# Designing a minibinder against a CopG family regulator

The target is a CopG family transcriptional regulator from Clostridia.

Target sequence: MIRISFEITDESFEEIKELVADFEKDGFTEEDAYRAIFEMGIKAYQIERDNPNEDDLRKQLISMASKYSAMKFKNFQLMRDNQTLEIRLKGYESENRYLKKTLGIRVDE

Starting binder: SLEPLDEAKEEYGGEHPLTLKVIDDMEDAVKTGKSSQEAAARAFDIMDKTWAIVMKMLADASAGGGGEDEKERILRILAIALLALQLVLNIVNN

Structure prediction before any mutation:
Amino acid sequence: MIRISFEITDESFEEIKELVADFEKDGFTEEDAYRAIFEMGIKAYQIERDNPNEDDLRKQLISMASKYSAMKFKNFQLMRDNQTLEIRLKGYESENRYLKKTLGIRVDE
Amino acid sequence: SLEPLDEAKEEYGGEHPLTLKVIDDMEDAVKTGKSSQEAAARAFDIMDKTWAIVMKMLADASAGGGGEDEKERILRILAIALLALQLVLNIVNN
Repeated sequence: MIRISFEITDESFEEIKELVADFEKDGFTEEDAYRAIFEMGIKAYQIERDNPNEDDLRKQLISMASKYSAMKFKNFQLMRDNQTLEIRLKGYESENRYLKKTLGIRVDE
Repeated sequence: SLEPLDEAKEEYGGEHPLTLKVIDDMEDAVKTGKSSQEAAARAFDIMDKTWAIVMKMLADASAGGGGEDEKERILRILAIALLALQLVLNIVNN
């Protein structure tokens, strides 16, 4: 995993905030929204570089790339949430065994 | 259930050999994935590879003077691949 940092203009930050809000409506964290926007920028640049005179083709490709990027980062977020829920479930199971043992109830394990 | 992928294969699989391959590979990822995470990761890998192939097909069509109809058919491969990916994600995260 690589960390990249740089300064951006206040104008760019205001534009990014609007896009992040759109992602958050779809359940993205702020951090994952930034990652999705960054990946989309990479793909958009590559598409424009490779298709300079094909406006309709370019627009369709960018739309599909945006959808693909959103799917990728939503799935990444779901995987992290599932991991958190599993840890939480194990904690509840441990607490339940402890309480049953304390109350004199036989536990399965 | 694999039924949504089977339906997509029946409806779209005849449109292009790559379309059929993508749906088949997505189905295989679901059937043989050891976990939801593995199946999804394989599906994204399939999508990345398909994307690269489609970009080359579009570049080749442009270089050969291909018409808008040819390029639209090529783009449709990508749209169907995204549909298949969405179906995989619905299956493995359900």

All structures and binding effects here are computed, not measured.

Trial 1. Problem: Is the target predicted to be bound less tightly after the binder mutation Ala59Lys? Solution: No, more tightly. Neither side chain at this helix 3 position makes steady contact with the target, so the contacts leave the gain unexplained. Lys59 joins the baseline.

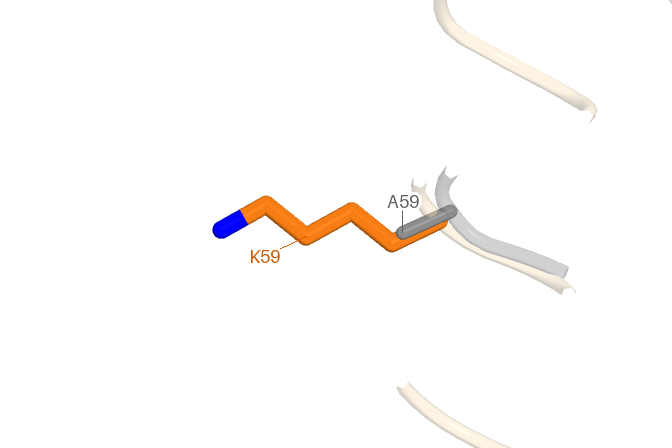
Ala59Lys, with no target residue near enough to draw; close-ups show old side chains in gray, new ones in orange and target residues in blue. These views use one predicted model apiece and draw its polar contacts as dashes; the text follows the consensus of the predictions, so the two can differ.

Trial 2. Problem: The Gln37Met variant is a better predicted binder than the baseline. Agree or disagree? Solution: Disagree; it is expected to bind worse. In helix 3, Gln37 rests against target Met79, and methionine adds a contact with target Gln83. That extra reach may not make up for losing a polar amide. Gln37 stays.

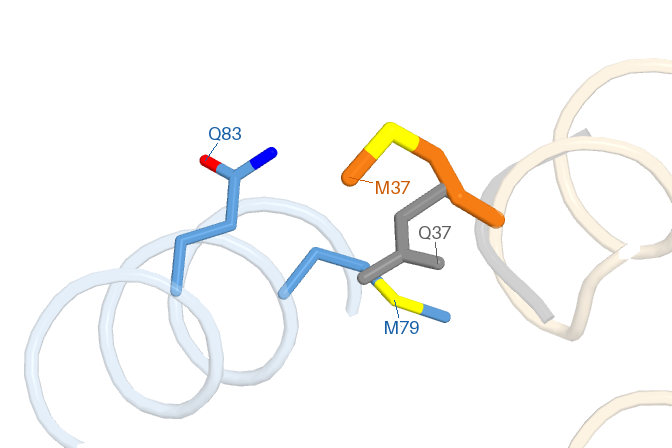
Gln37Met beside target Met79 and Gln83.

Trial 3. Problem: Would swapping the baseline for Ser1Asn improve predicted binding? Solution: No, it is a lateral move. Both residues are small and polar, and neither engages the target from the tip of the chain. The baseline is unchanged.

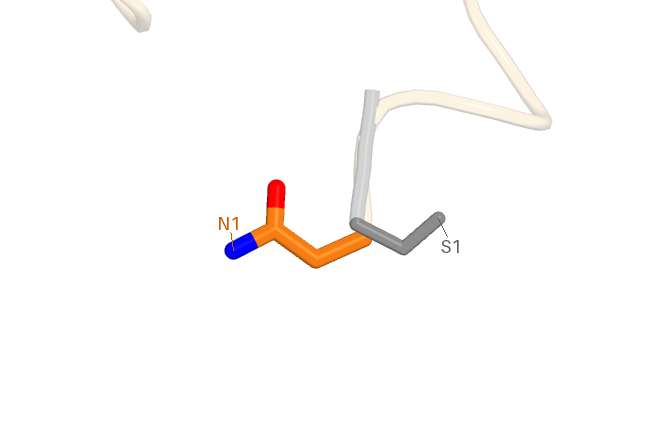
Ser1Asn, with no target residue in range.

Trial 4. Problem: Does Ala40Phe/Leu82Glu make the modelled complex less stable? Solution: Yes, much less, and the variant cannot be placed reliably. In the baseline, Ala40 of helix 3 grazes target Asn75 and Met79, while Leu82 of helix 4 lies against target Met64 and Tyr68. Crowding at the first site or a buried charge at the second could be responsible. Neither mutation is kept.

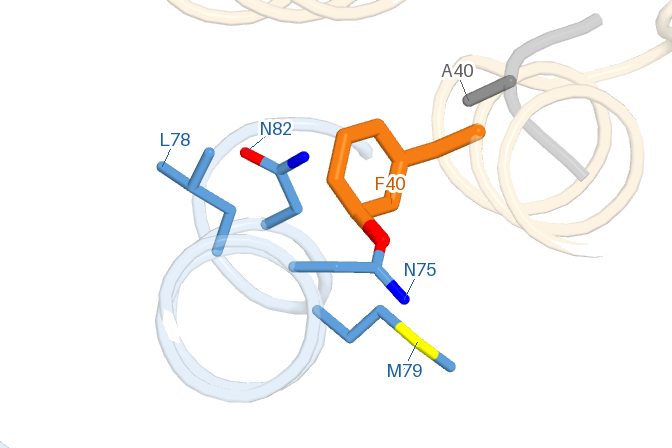
Ala40Phe with target Asn75, Leu78, Met79 and Asn82.

Trial 5. Problem: Does Gln37Met/Phe44Met give the target a stronger predicted partner? Solution: Yes, a stronger one. Met37 again touches target Met79 and Gln83. In helix 3, Met44 preserves a backbone hydrogen bond to target Tyr68 and contacts with Lys72 and Asn75, but trades packing against Tyr68 and Met71 for Phe76. Since Gln37Met alone was unfavorable, the gain points to Met44, perhaps because a flexible chain fits better than a rigid ring. Both enter the baseline.

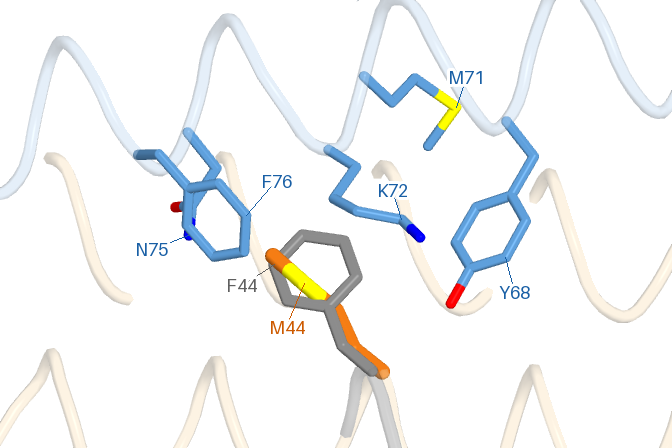
Phe44Met among target Tyr68, Met71, Lys72, Asn75 and Phe76.

Trial 6. Problem: Is the target expected to be held less tightly after His16Asp/Ala40Tyr? Solution: Yes, far less tightly. Loop position 16 stays clear of the target before and after. Tyr40 presses against target Asn75, and binder Met44 loses target Phe76. The large ring may disturb the local fit, though this pair cannot separate the two mutations. The baseline stands.

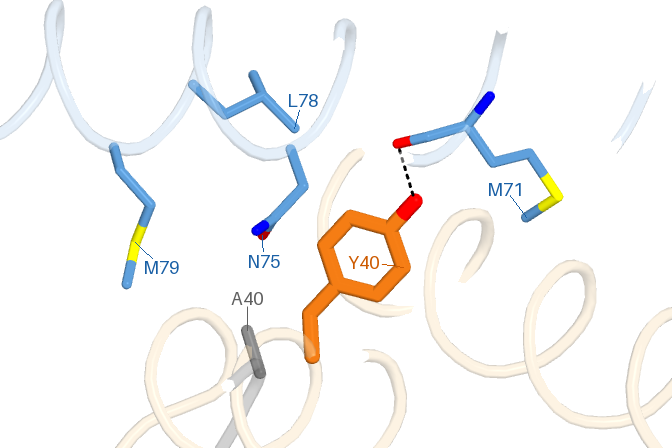
Ala40Tyr with target Met71, Asn75, Leu78 and Met79.

Trial 7. Problem: Ala40Val/Ser62Leu/Leu85Met is predicted to outdo the baseline. Agree or disagree? Solution: Disagree; modelled binding is far worse. Val40 sits more firmly against target Asn75 and Met79, and Leu62 in helix 3 meets target Asn51 and Glu54, polar company for a greasy side chain. In helix 4, Met85 loses leucine's contact with target Tyr68 and only brushes Met71. Any of these could hurt, and all are dropped.

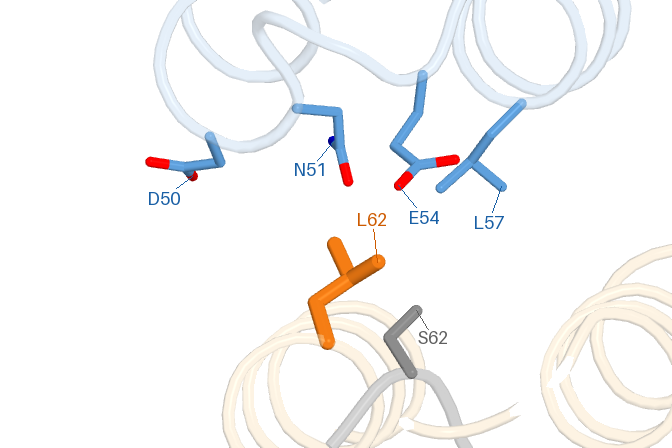
Ser62Leu near target Asp50, Asn51, Glu54 and Leu57.

Trial 8. Problem: Would moving to Met37Asn/Met55Leu/Lys71Asn improve predicted binding? Solution: No, it is a large setback. Asn37 keeps target Met79 but loses Gln83, and Leu55 in helix 3 touches target Leu61 as methionine did. In helix 4, neutral Asn71 gives up lysine's salt bridge to target Glu54, a plausible but unisolated cause. The baseline remains.

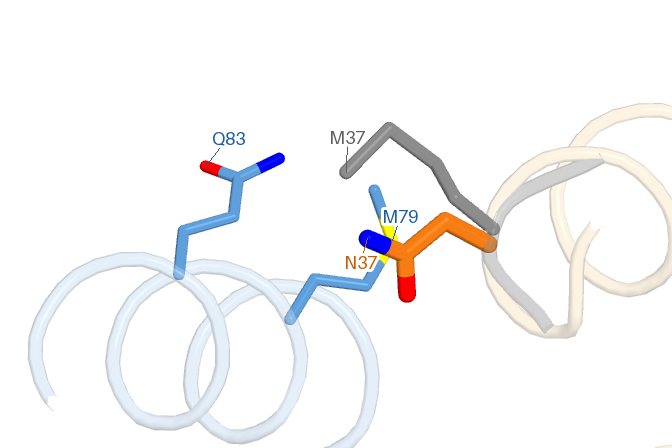
Met37Asn beside target Met79 and Gln83.

Trial 9. Problem: Does Ala40Tyr alone destabilize the modelled complex? Solution: Yes, greatly, and no dependable binding arrangement emerges. Tyrosine is thus enough to cause a large predicted loss without His16Asp. Alanine's light touch on target Asn75 and Met79 probably marks a tight space that cannot take a ring. Ala40 stays.

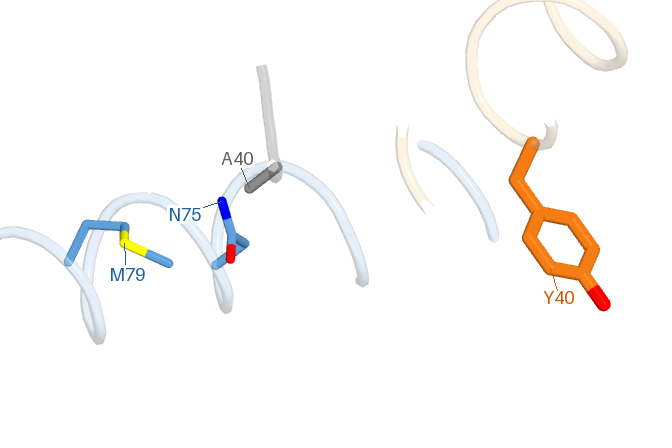
Ala40Tyr overlaid on the baseline pose, beside target Asn75 and Met79.

Trial 10. Problem: Does Ala40Leu/Lys71Asn/Ala84Leu offer the target a stronger predicted partner? Solution: No, a far weaker one, whose position on the target is uncertain. The mutations add bulk near target Asn75 and Met79, remove the charge that paired with target Glu54, and enlarge a helix 4 residue that had no steady target contact. The first two echo earlier losses, but the blame cannot be divided. None is kept.

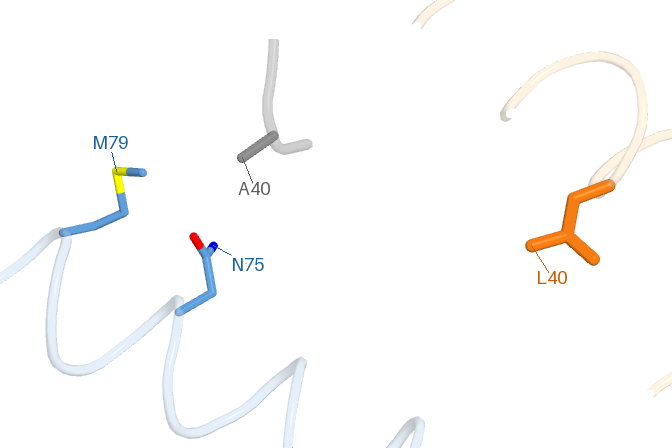
Ala40Leu overlaid on the baseline pose, beside target Asn75 and Met79.

Trial 11. Problem: Will Met57Arg loosen the predicted hold on the target? Solution: Yes, it loosens it. Neither residue at this helix 3 position has a lasting target contact, so the interface offers no explanation. Met57 is retained.

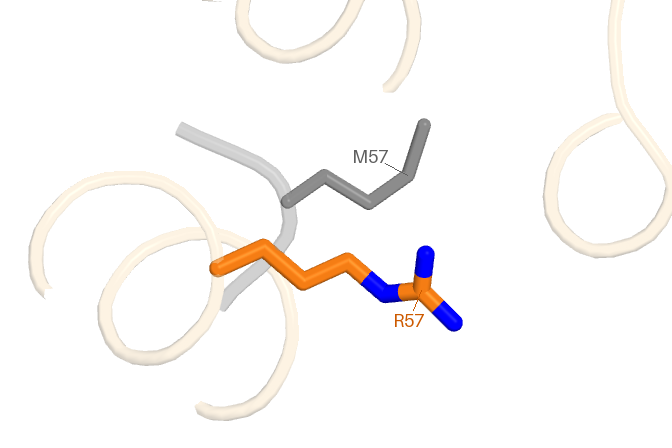
Met57Arg, with no target residue near enough to show.

Trial 12. Problem: Met37Asn/Leu58Tyr/Lys71Arg is a better predicted binder than the baseline. Agree or disagree? Solution: Agree; it is expected to bind better. Asn37 now hydrogen-bonds to target Asn82 and the backbone of Met79, which a methionine side chain cannot readily do. In helix 3, Tyr58 only skims target Asn51 and Leu57, whereas leucine sat against Leu57. Arg71 leans on that same target leucine, replacing the salt bridge to Glu54. Binder Met44 also shifts from target Asn75 and Phe76 toward Tyr68. No single mutation can take the credit, and all three join the baseline.

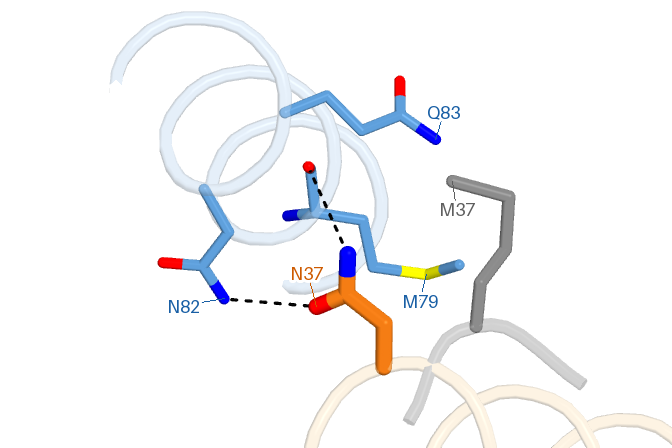
Met37Asn with target Met79, Asn82 and Gln83.

Trial 13. Problem: Would going back with Met44Phe improve predicted binding? Solution: No, it is a major setback. The ring adds contacts with target Met71 and Asn75, but elsewhere binder Trp51 loses target Leu61, Leu89 loses target Asn75, and Asn93 loses target Leu78. As in trial 5, methionine is favored, possibly because it lets the surrounding interface settle. Met44 stays.

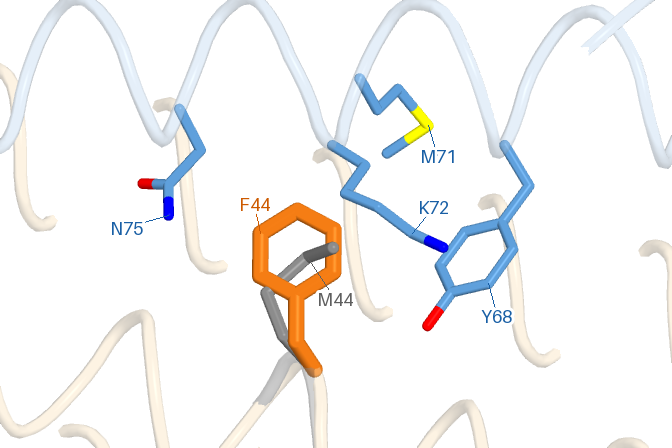
Met44Phe among target Tyr68, Met71, Lys72 and Asn75.

Trial 14. Problem: Does Arg71Asp make the predicted association less stable? Solution: Yes, much less. Aspartate still touches target Leu57, but it reverses the charge near the target's acidic Glu54 and Asp55, so repulsion is a likely cause. Binder Glu72 also loses its contact with target Leu57. Arg71 is kept.

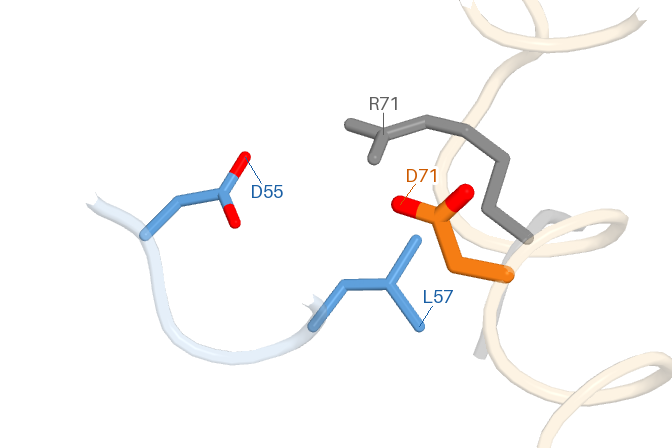
Arg71Asp near target Asp55 and Leu57.

Trial 15. Problem: Is Leu75Phe/Leu78Ile a stronger predicted partner for the target? Solution: No, a much weaker one, with no trustworthy placement. In the baseline's helix 4, Leu75 nestles against target Leu57 and Leu61, and Leu78 against target Met64. Both replacements are hydrophobic, which suggests that shape matters here, though either could be at fault. The leucines remain.

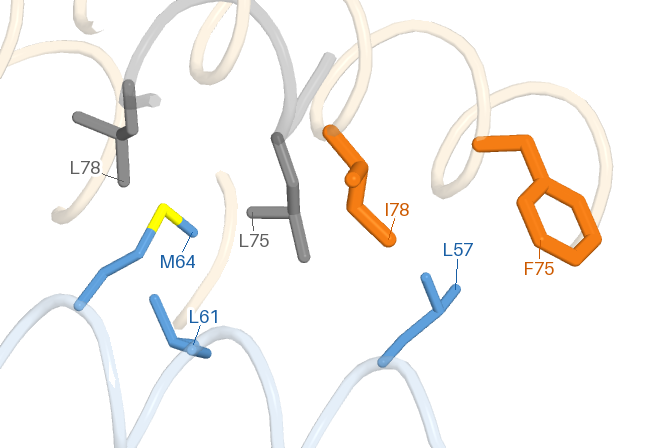
Leu75Phe/Leu78Ile overlaid on the baseline pose, with target Leu57, Leu61 and Met64.

Trial 16. Problem: Is the target predicted to be bound less tightly after Tyr58Glu/Asn93Pro? Solution: Yes, far less, and the binder sits differently. Glu58 only grazes target Leu61, while Pro93 gives up asparagine's contact with target Leu78 and brushes Lys74. A charge beside a leucine is unpromising, and proline may distort the end of helix 4, but their effects are not separated. Both are discarded.

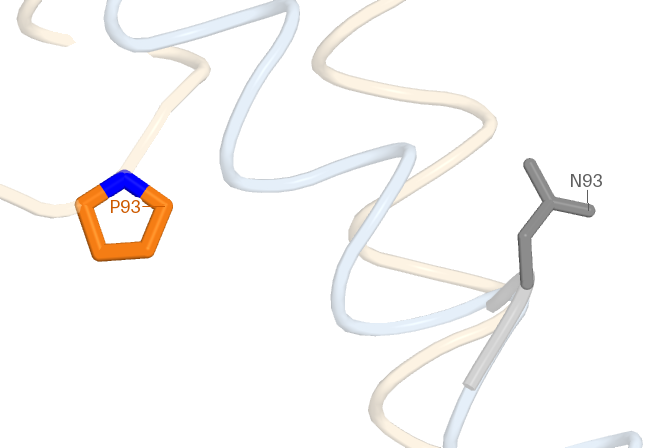
Asn93Pro with the old binder overlaid on the new pose and no target residue in range.

Trial 17. Problem: Trp51Tyr is expected to bind better than the baseline. Agree or disagree? Solution: Agree; predicted binding improves. In helix 3, tyrosine keeps tryptophan's contacts with target Ala65 and Tyr68, and exchanges Leu61 and Met64 for Lys43. Binder Ala40 gains a backbone hydrogen bond to target Asn75 and packing against Met79, and binder Met55 reaches target Ile47. The smaller ring may let the helix reseat, outweighing losses such as binder Met44's backbone hydrogen bond to target Tyr68. Tyr51 joins the baseline.

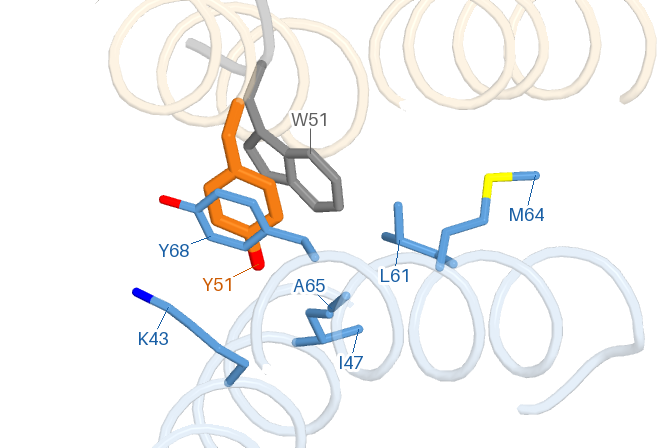
Trp51Tyr among target Lys43, Ile47, Leu61, Met64, Ala65 and Tyr68.

Trial 18. Problem: Would switching to Tyr58Glu/Glu72Ala/Leu85Ile improve predicted binding? Solution: No, it is a severe setback, and the model finds no convincing fit. In this baseline, Tyr58 lies against target Asn51 and Leu61 and hydrogen-bonds to the backbone of target Arg58. In helix 4, Glu72 touches target Leu57 and Leu85 touches target Met71. All these contacts are put at risk together, so the cause stays open. The baseline is unchanged.

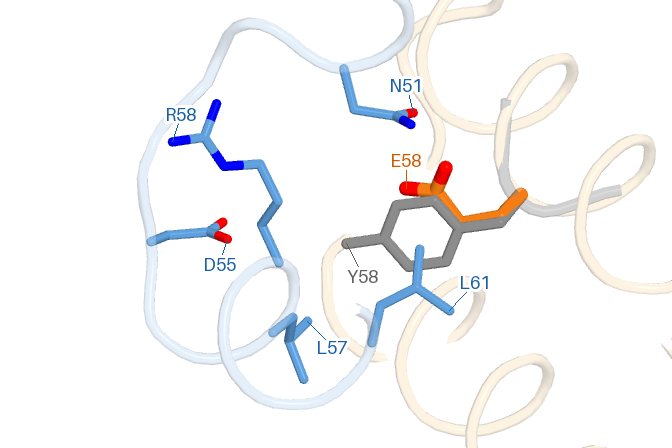
Tyr58Glu overlaid on the baseline pose, with target Asn51, Asp55, Leu57, Arg58 and Leu61.

The best design overall comes from trial 17 and carries Gln37Asn/Phe44Met/Trp51Tyr/Leu58Tyr/Ala59Lys/Lys71Arg. It is predicted to bind far better than the starting binder, with a confidently modelled interface.

Final binder: SLEPLDEAKEEYGGEHPLTLKVIDDMEDAVKTGKSSNEAAARAMDIMDKTYAIVMKMYKDASAGGGGEDERERILRILAIALLALQLVLNIVNN

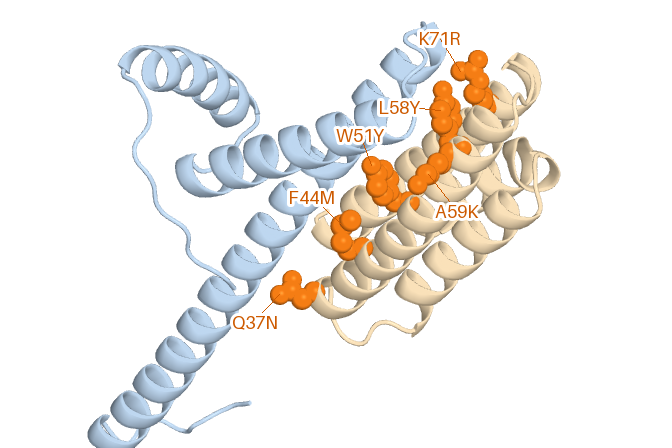
The final complex, with the target in pale blue, the binder in pale orange and side chains that differ from the start as orange spheres.

What does this target want? The predictions favor a largely hydrophobic face on binder helices 3 and 4, covering target Leu57, Leu61, Met64, Tyr68 and Met71. Leucines at binder positions 75, 78, 82, 85 and 89 supply much of it, along with Met47 and Met55. Flexible methionine is preferred to phenylalanine at 44, and tyrosine to tryptophan at 51.

Polar contacts complete the modelled interface. Binder Asn37 hydrogen-bonds to target Asn82 and the Met79 backbone, binder Asp48 to target Tyr68, and binder Tyr58 to the target's Arg58 backbone. Positive side chains suit the target's acidic patch, where binder Lys59 ends up paired with Asp50 and binder Arg71 with Asp55.

The predictions argue for keeping binder position 40 small and avoiding a negative charge at 71. They also disfavor arginine at 57, for reasons the contacts do not reveal. Glutamate at 58, proline at 93 and replacements for the helix 4 leucines deserve caution too, although they were tried only in combinations.